Student: The target is a lipoate--protein ligase from Chloroflexota, and the binder is a helical minibinder of 88 residues.

Target sequence: MQTKTGILNADYKVAGGKLLRVIVSLGAEDEHRIIRSISINGDFFMHPEEAIEALEQALTGVVFQEYDVEQAVDRFFAGDVEVIGAGPLDIVHVIMHAGETPNKS

Starting binder sequence: SSIRDVIIAALKYVFENGEDADEEEFLKKYGKRARGIFNLAKDVYEYLLDNGIDPDEVLDEFEALVSDDAVVDLFKELYDKYVEAKAQ

Predicted starting complex, target first:
């Protein structure tokens, strides 16, 4: 069942072999899961450099469903942010992957 | 150091040292936030070598750019070419 909460994580290799890593804390809200906090790391570069923390904050409180996560990521990348080594779809994918594969949380 | 300076320093370090470039040594000088830049610079170097592009000419191009935005744009352009080459 895909209703697990708590601290979950995933690794995802983008094209070219670069690694994205997500640690996400999910809470339960009625019939949904909500992102309580999220940490996104990897061998990518984001300019301006503080943007990654802003993305992590923008994802906090988002319903953990592909549509809601994708909307939040796409809204964030509509601004003046450059990313090298990963793209918005890669970020959505690693986040959703964390919710599908329970780890040692 | 500006982001321009960090990118140029990473490229110089990686181009001069090749496989001997040490991530932790670079991060000691430029900080943990430079880790992504260091690893992307390694990919750019691989692309240049695989395509017979002179790394010194590429460094000259970077050093001629004075703005952070211009340096970031060129860095992205080269990395995108690396990704395209790997996708084949």
């Amino acid at each position: 069942m895909q209703t697990k909460t708590g601290i979950l994580n995933a690794d995802y290799k983008v094209a070219g072999g670069k690694l994205l890593r997500v640690i996400v804390s999910l809470g339960a809200e009625d019939e949904h899961r909500i992102i309580r906090s999220i940490s996104i790391n990897g061998d990518f570069f984001m300019h301006p450099e503080e943007a990654i923390e802003a993305l992590e904050q923008a994802l906090t409180g988002v319903v953990f469903q592909e549509y809601d996560v994708e909307q939040a990521v796409d809204r964030f990348f509509a601004g003046d942010v450059e990313v090298i080594g990963a793209g918005p779809l890669d970020i959505v994918h690693v986040i959703m992957h964390a919710g599908e594969t329970p780890n040692k949380s | 150091s500006s982001i321009r300076d960090v990118i140029i320093a990473a490229l110089k370090y990686v181009f001069e040292n090749g496989e001997d470039a040490d991530e932790e040594e670079f991060l000691k000088k430029y900080g943990k936030r430079a880790r992504g830049i260091f690893n992307l610079a390694k990919d750019v170097y691989e692309y240049l070598l695989d395509n017979g592009i002179d790394p010194d000419e590429v460094l000259d191009e970077f050093e001629a750019l004075v703005s952070d935005d211009a340096v970031v744009d060129l860095f992205k352009e080269l990395y995108d070419k690396y990704v395209e080459a790997k996708a084949q």

Which site are we looking at?

Tutor: It spans the target's strand residues K18, G42, F45, H47 and E82 to I84, loop residues A15, G16, D43, F44 and G85, and E49 in a helix. Nothing here is measured in a lab: the structures and the effects of mutations are all computed. The starting binder has no reliable placement on the target.

Student: What happens with the first candidate, I3T in helix 1?

Tutor: The predicted effect is positive, making this the best design so far. The binder now takes a definite position, with T3 against target F45 and H47. Threonine is smaller than isoleucine and carries a hydroxyl, which may suit a spot shared by a nonpolar ring and a polar one.

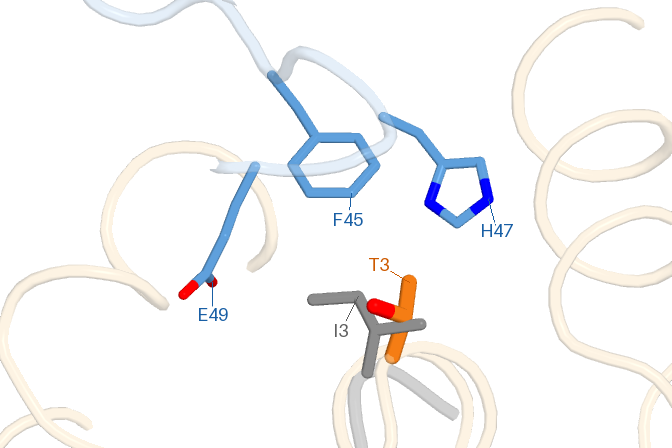
Binder mutation I3T near target F45, H47 and E49, with the old side chain gray, the new one orange and target residues blue. These views use one predicted model apiece and draw its polar contacts as dashes; the description keeps to bonds found in a majority of the models.

Student: What about adding G36Q and N39F in helix 3, with D73A in helix 5?

Tutor: The modelled interface improves, and all three are carried forward. Binder G36 only grazes target D43 and F44, whereas Q36 rests against both and reaches F45. Binder N39 brushes target K18 and D43, but F39 has no lasting contact. Nor does A73, though it removes a negative charge near target E82. Fuller packing and less repulsion are both plausible, but their contributions cannot be separated.

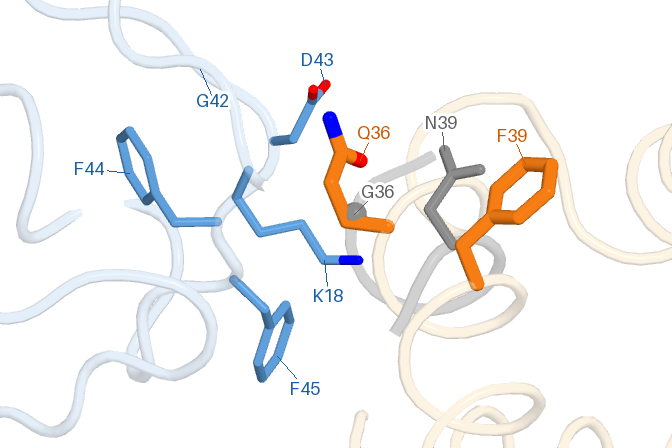
G36Q and N39F beside target K18 and G42 to F45.

Student: And V66E, in a binder loop?

Tutor: Its predicted effect is positive, so E66 joins the best design so far. Neither valine nor glutamate keeps contact with the target here. Elsewhere, binder T3 gains packing against target H47, and binder V83 against target A15. Any benefit seems indirect, and the contacts at position 66 do not explain it.

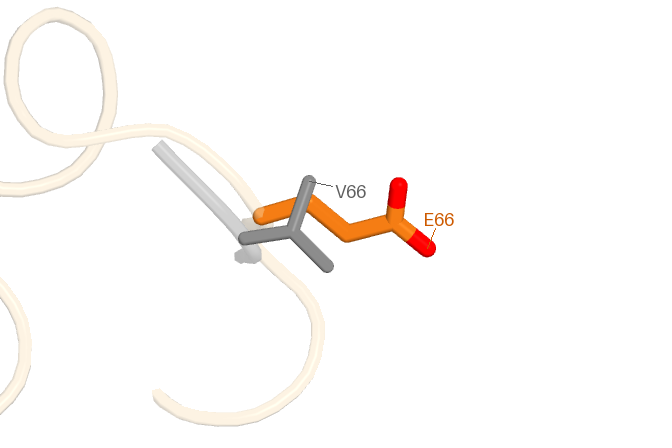
V66E, with no target residue close enough to be drawn.

Student: How does a candidate with binder mutations D43N, D69E and F75K fare?

Tutor: The modelled interface deteriorates sharply, and the binder loses its clear placement. In the best design so far, D43 in helix 3 forms a salt bridge with target K18. From helix 5, D69 hydrogen-bonds to target H47 and F75 lies against target I84. Neutralizing the acid or putting a charge on a hydrophobic contact could each be costly, but no single mutation can be blamed.

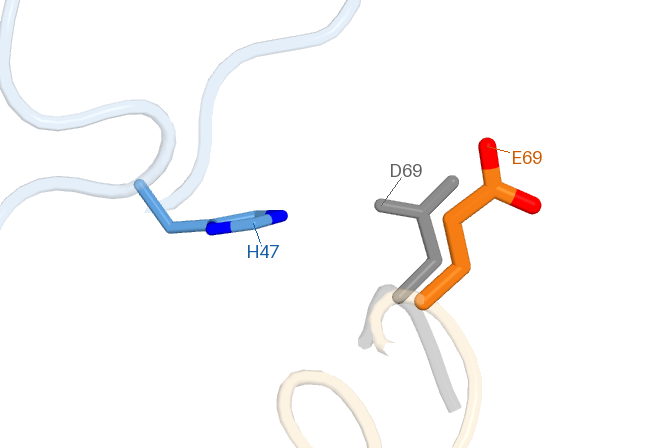
D69E near target H47, with the variant laid onto the earlier design's pose.

Student: What do L40I, D43L and Y79R do to the binder?

Tutor: They have a strongly negative predicted effect, leaving its position uncertain. Beforehand, L40 in helix 3 meets target I84, binder D43 pairs with target K18, and Y79 in helix 5 covers target K18, I84 and G85. Leucine cannot form that salt bridge, and arginine would bring a positive charge toward the lysine. Both may matter, as may the altered branching at position 40.

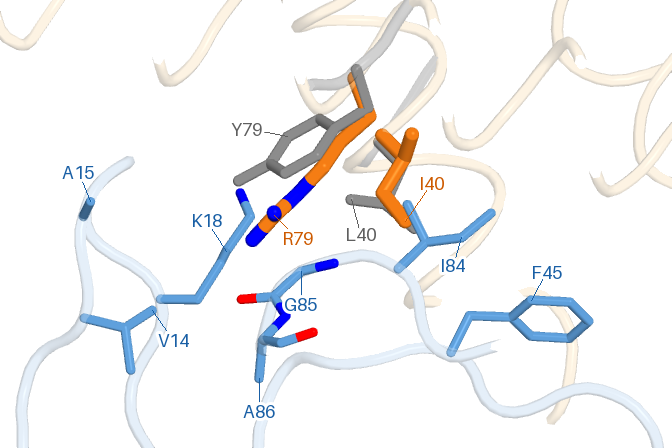
Y79R and L40I laid onto the earlier design's pose, near target residues including K18, I84 and G85.

Student: Suppose the mutations are T3I, I37L and L40V?

Tutor: The predicted effect is very negative, and no dependable arrangement emerges. T3I undoes the earlier gain beside target F45 and H47. The other two reshape helix 3, where I37 touches target F45 and L40 touches target I84. Even swaps among hydrophobic side chains change branching or reach, though the reversal at position 3 obscures whether these do harm.

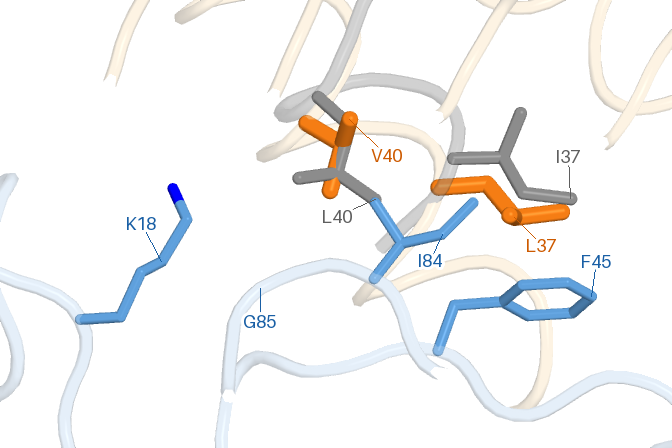
L40V and I37L with target K18, F45, I84 and G85.

Student: What about V72Y alone?

Tutor: The modelled interface deteriorates greatly. V72 in helix 5 nestles against target H47 and E82, and with tyrosine there the binder can no longer be placed reliably. The likely inference is that a large ring does not fit the space valine occupies.

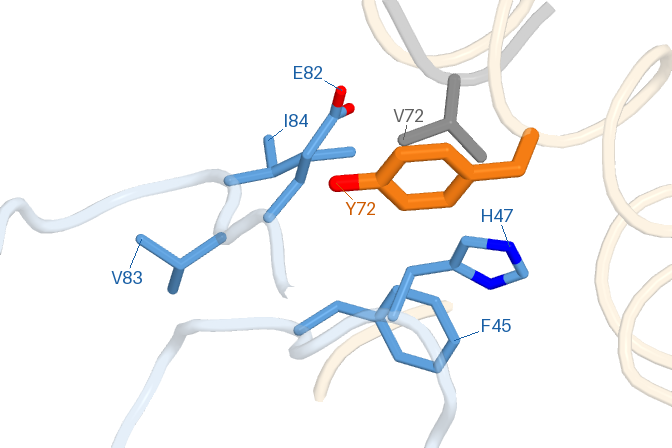
V72Y with target F45, H47 and E82 to I84.

Student: How about T3I, Q36G and V83L in the binder?

Tutor: This candidate has a large negative predicted effect. Binder I3 keeps target F45 but loses H47. G36 merely skims target D43, giving up glutamine's packing across D43, F44 and F45. In helix 5, L83 hardly reaches target A15, which the valine sits against. Binder V72 picks up target F45, but that apparently cannot offset the thinner contact at the mutated positions.

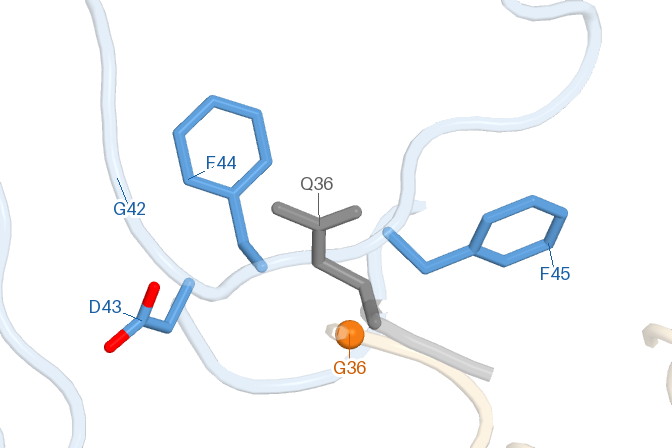
Q36G beside target G42, D43, F44 and F45.

Student: And F75A by itself?

Tutor: The modelled interface deteriorates markedly. Binder F75 presses against target I84, while alanine scarcely reaches it. Binder V83 also loses target A15, although V72 gains target F45. Since this mutation stands alone, it suggests that a large hydrophobic side chain over target I84 is important.

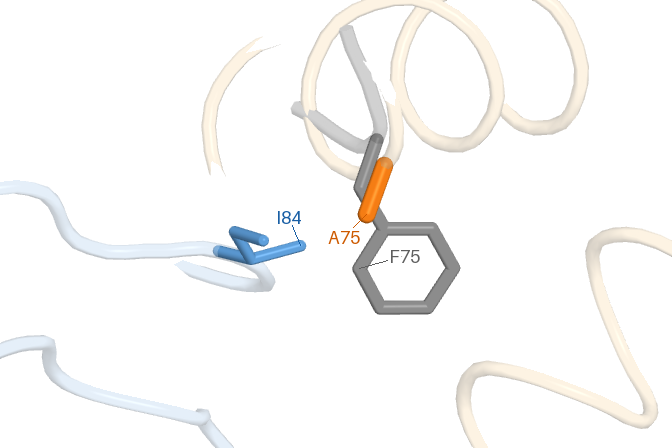
F75A next to target I84.

Student: What comes of T3R, D5E and R33D?

Tutor: The predicted effect is negative. Binder R3 retains target F45 and H47, adds E49, and hydrogen-bonds to the backbone of target M46. Position 5 in helix 1 has no stable contact either way. In helix 3, R33D removes a salt bridge with target E49, and Q36 loses target F45 as binder V72 gains it. Extra contacts at one position do not ensure a better interface overall.

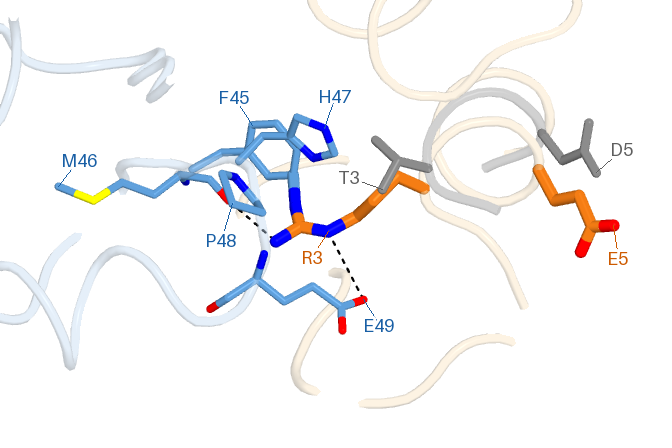
T3R and D5E with target F45 through E49.

Student: What if the only mutation is R33N?

Tutor: The modelled interface holds about level, and the best design so far keeps R33. Its salt bridge with target E49 gives way to a glancing contact from asparagine. That pairing therefore seems dispensable, perhaps because water competes well for such charged groups.

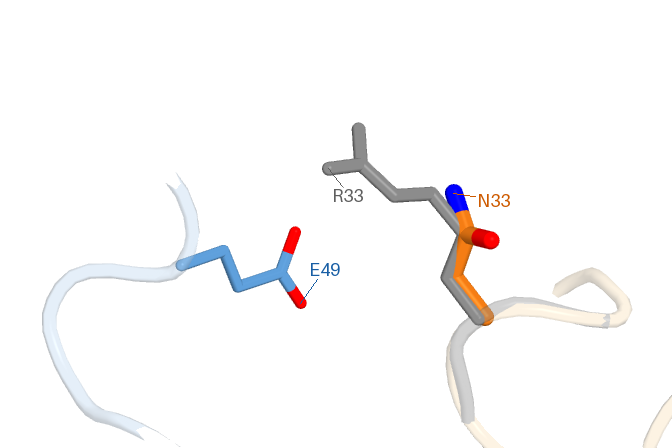
R33N next to target E49.

Student: How does V72T turn out?

Tutor: The modelled interface deteriorates. Threonine touches target H47 and E82 just as valine does, so the contacts alone do not explain it. The two have similar shapes, but threonine replaces a methyl with a hydroxyl, which may be costly to shield from water.

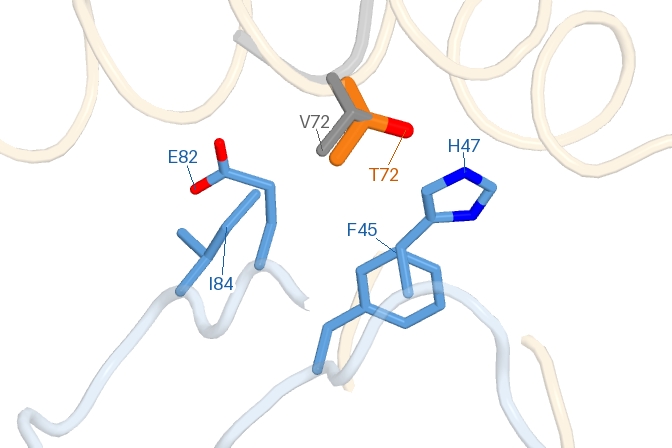
V72T with target F45, H47, E82 and I84.

Student: And V72T together with E23Y and Q36S?

Tutor: Here the predicted effect is strongly negative. Position 23 in helix 2 makes no persistent contact before or after, and T72 keeps valine's partners. Binder S36 touches target D43 and F44 and hydrogen-bonds to the F44 backbone, but loses F45.

Elsewhere, binder L40 gains target K18, and Y79 trades its K18 contact for a hydrogen bond to the backbone of target G16. Binder T3 loses target H47, and binder V83 loses target A15. The decline exceeds that of V72T alone, possibly because serine is too short, though E23Y cannot be excluded.

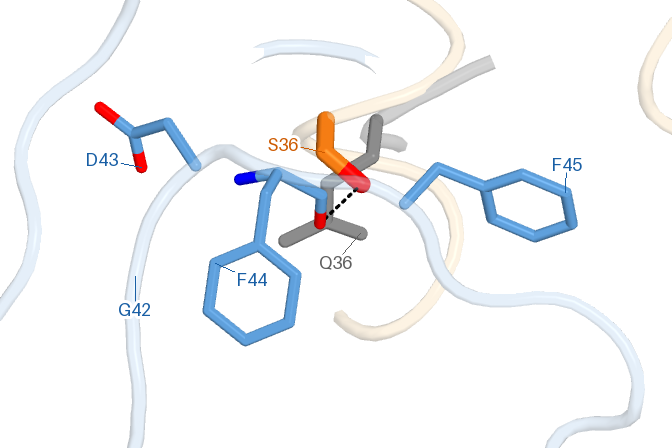
Q36S beside target G42, D43, F44 and F45.

Student: What about Q36S with D69E and K76N?

Tutor: The modelled interface deteriorates severely, with no trustworthy placement left. The mutations affect Q36's packing across target D43 to F45, D69's hydrogen bond to target H47, and the contacts of K76 in helix 5. That lysine hydrogen-bonds to the backbone of target V83 and lies along target I84. Asparagine may be too short to do both, but its share is unresolved.

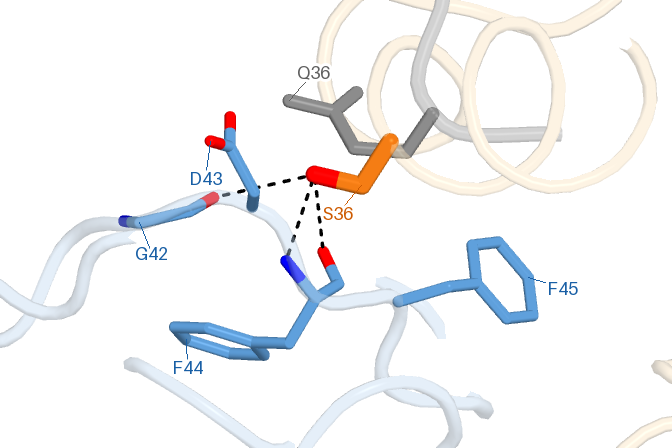
Q36S with target residues G42 through F45.

Student: What does K76I do alone?

Tutor: It has a large negative predicted effect, and the binder's position becomes uncertain. Lysine offers both a hydrocarbon stretch for target I84 and an amino group for the backbone of target V83. Isoleucine's side chain is shorter, branched and unable to hydrogen-bond, so reach and a donor at the tip probably matter here.

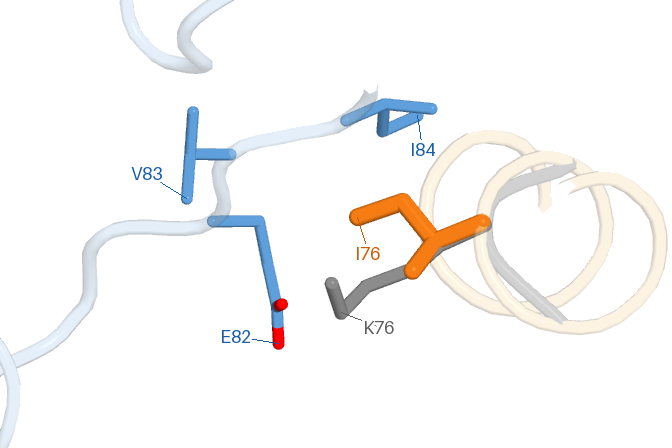
K76I laid onto the earlier design's pose, near target E82, V83 and I84.

Student: And if K76I comes with binder mutations D68H and V83M?

Tutor: The modelled interface again deteriorates steeply, without a settled arrangement. In the best design so far, D68 in helix 5 only brushes target H47, and binder V83 rests on target A15. Losing K76's contacts with target V83 and I84 could suffice to explain the result, and the added mutations do not rescue it.

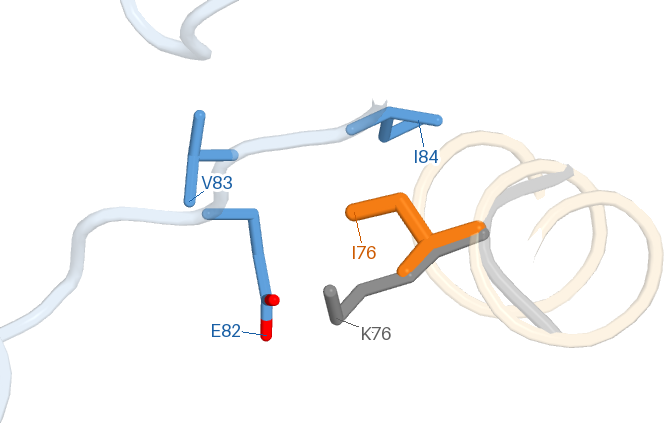
K76I beside target E82 to I84, with this variant laid onto the earlier design's pose.

Student: What happens with D69Q?

Tutor: The predicted effect is roughly neutral, so D69 stays. Its hydrogen bond to target H47 fades to a light touch from glutamine, suggesting that the bond is not essential. This also cautions against blaming D69E for the earlier combined losses, although glutamate never appears alone.

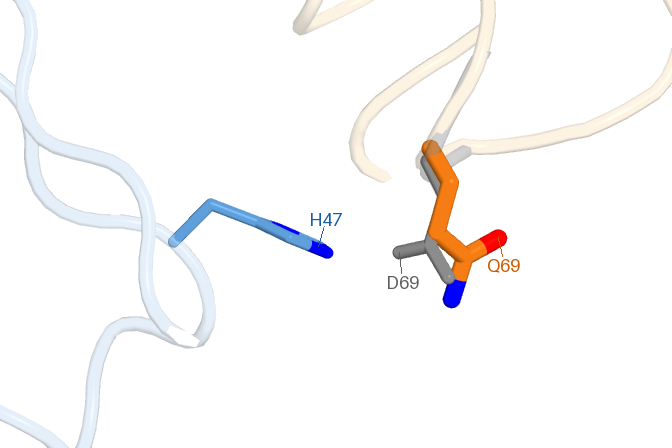
D69Q next to target H47.

Student: Which design is best overall?

Tutor: The one carrying I3T, G36Q, N39F, V66E and D73A. Its modelled interface improves greatly on the start and is predicted with confidence.

Final binder sequence: SSTRDVIIAALKYVFENGEDADEEEFLKKYGKRARQIFFLAKDVYEYLLDNGIDPDEVLDEFEALESDDAVVALFKELYDKYVEAKAQ

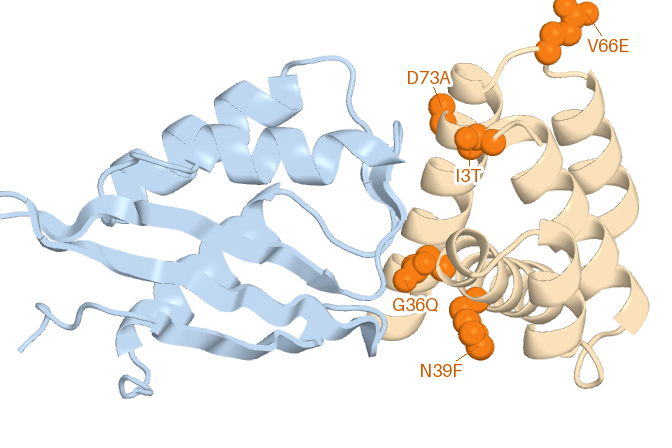
The final complex, with the target pale blue, the binder pale orange and side chains that differ from the start as orange spheres.

Student: So what does this target want from a binder?

Tutor: The predictions favor covering two patches. Around target I84, they favor a large hydrophobic residue at binder position 75 and a lysine at 76 that reaches the target backbone. Binder L40 and Y79 complete this patch, though their evidence comes from combined mutations.

Around target F45 and H47, they favor a small polar threonine at binder position 3 and a compact nonpolar valine at 72. Binder Q36 and I37 also cover target F45, again without being tested alone.

Among the salt bridges, binder D43 pairs with target K18 and binder R35 with target D43, but their individual worth is unknown. Binder R33 and D69 tolerate asparagine and glutamine respectively, and glutamate is favored over valine at loop position 66 despite making no lasting contact.

The predictions argue against a bulky ring or a hydroxyl at binder position 72, trimming F75 to alanine, and isoleucine at 3 or 76. More tentatively, they disfavor shortening Q36 or placing an acid at position 73, close to target E82.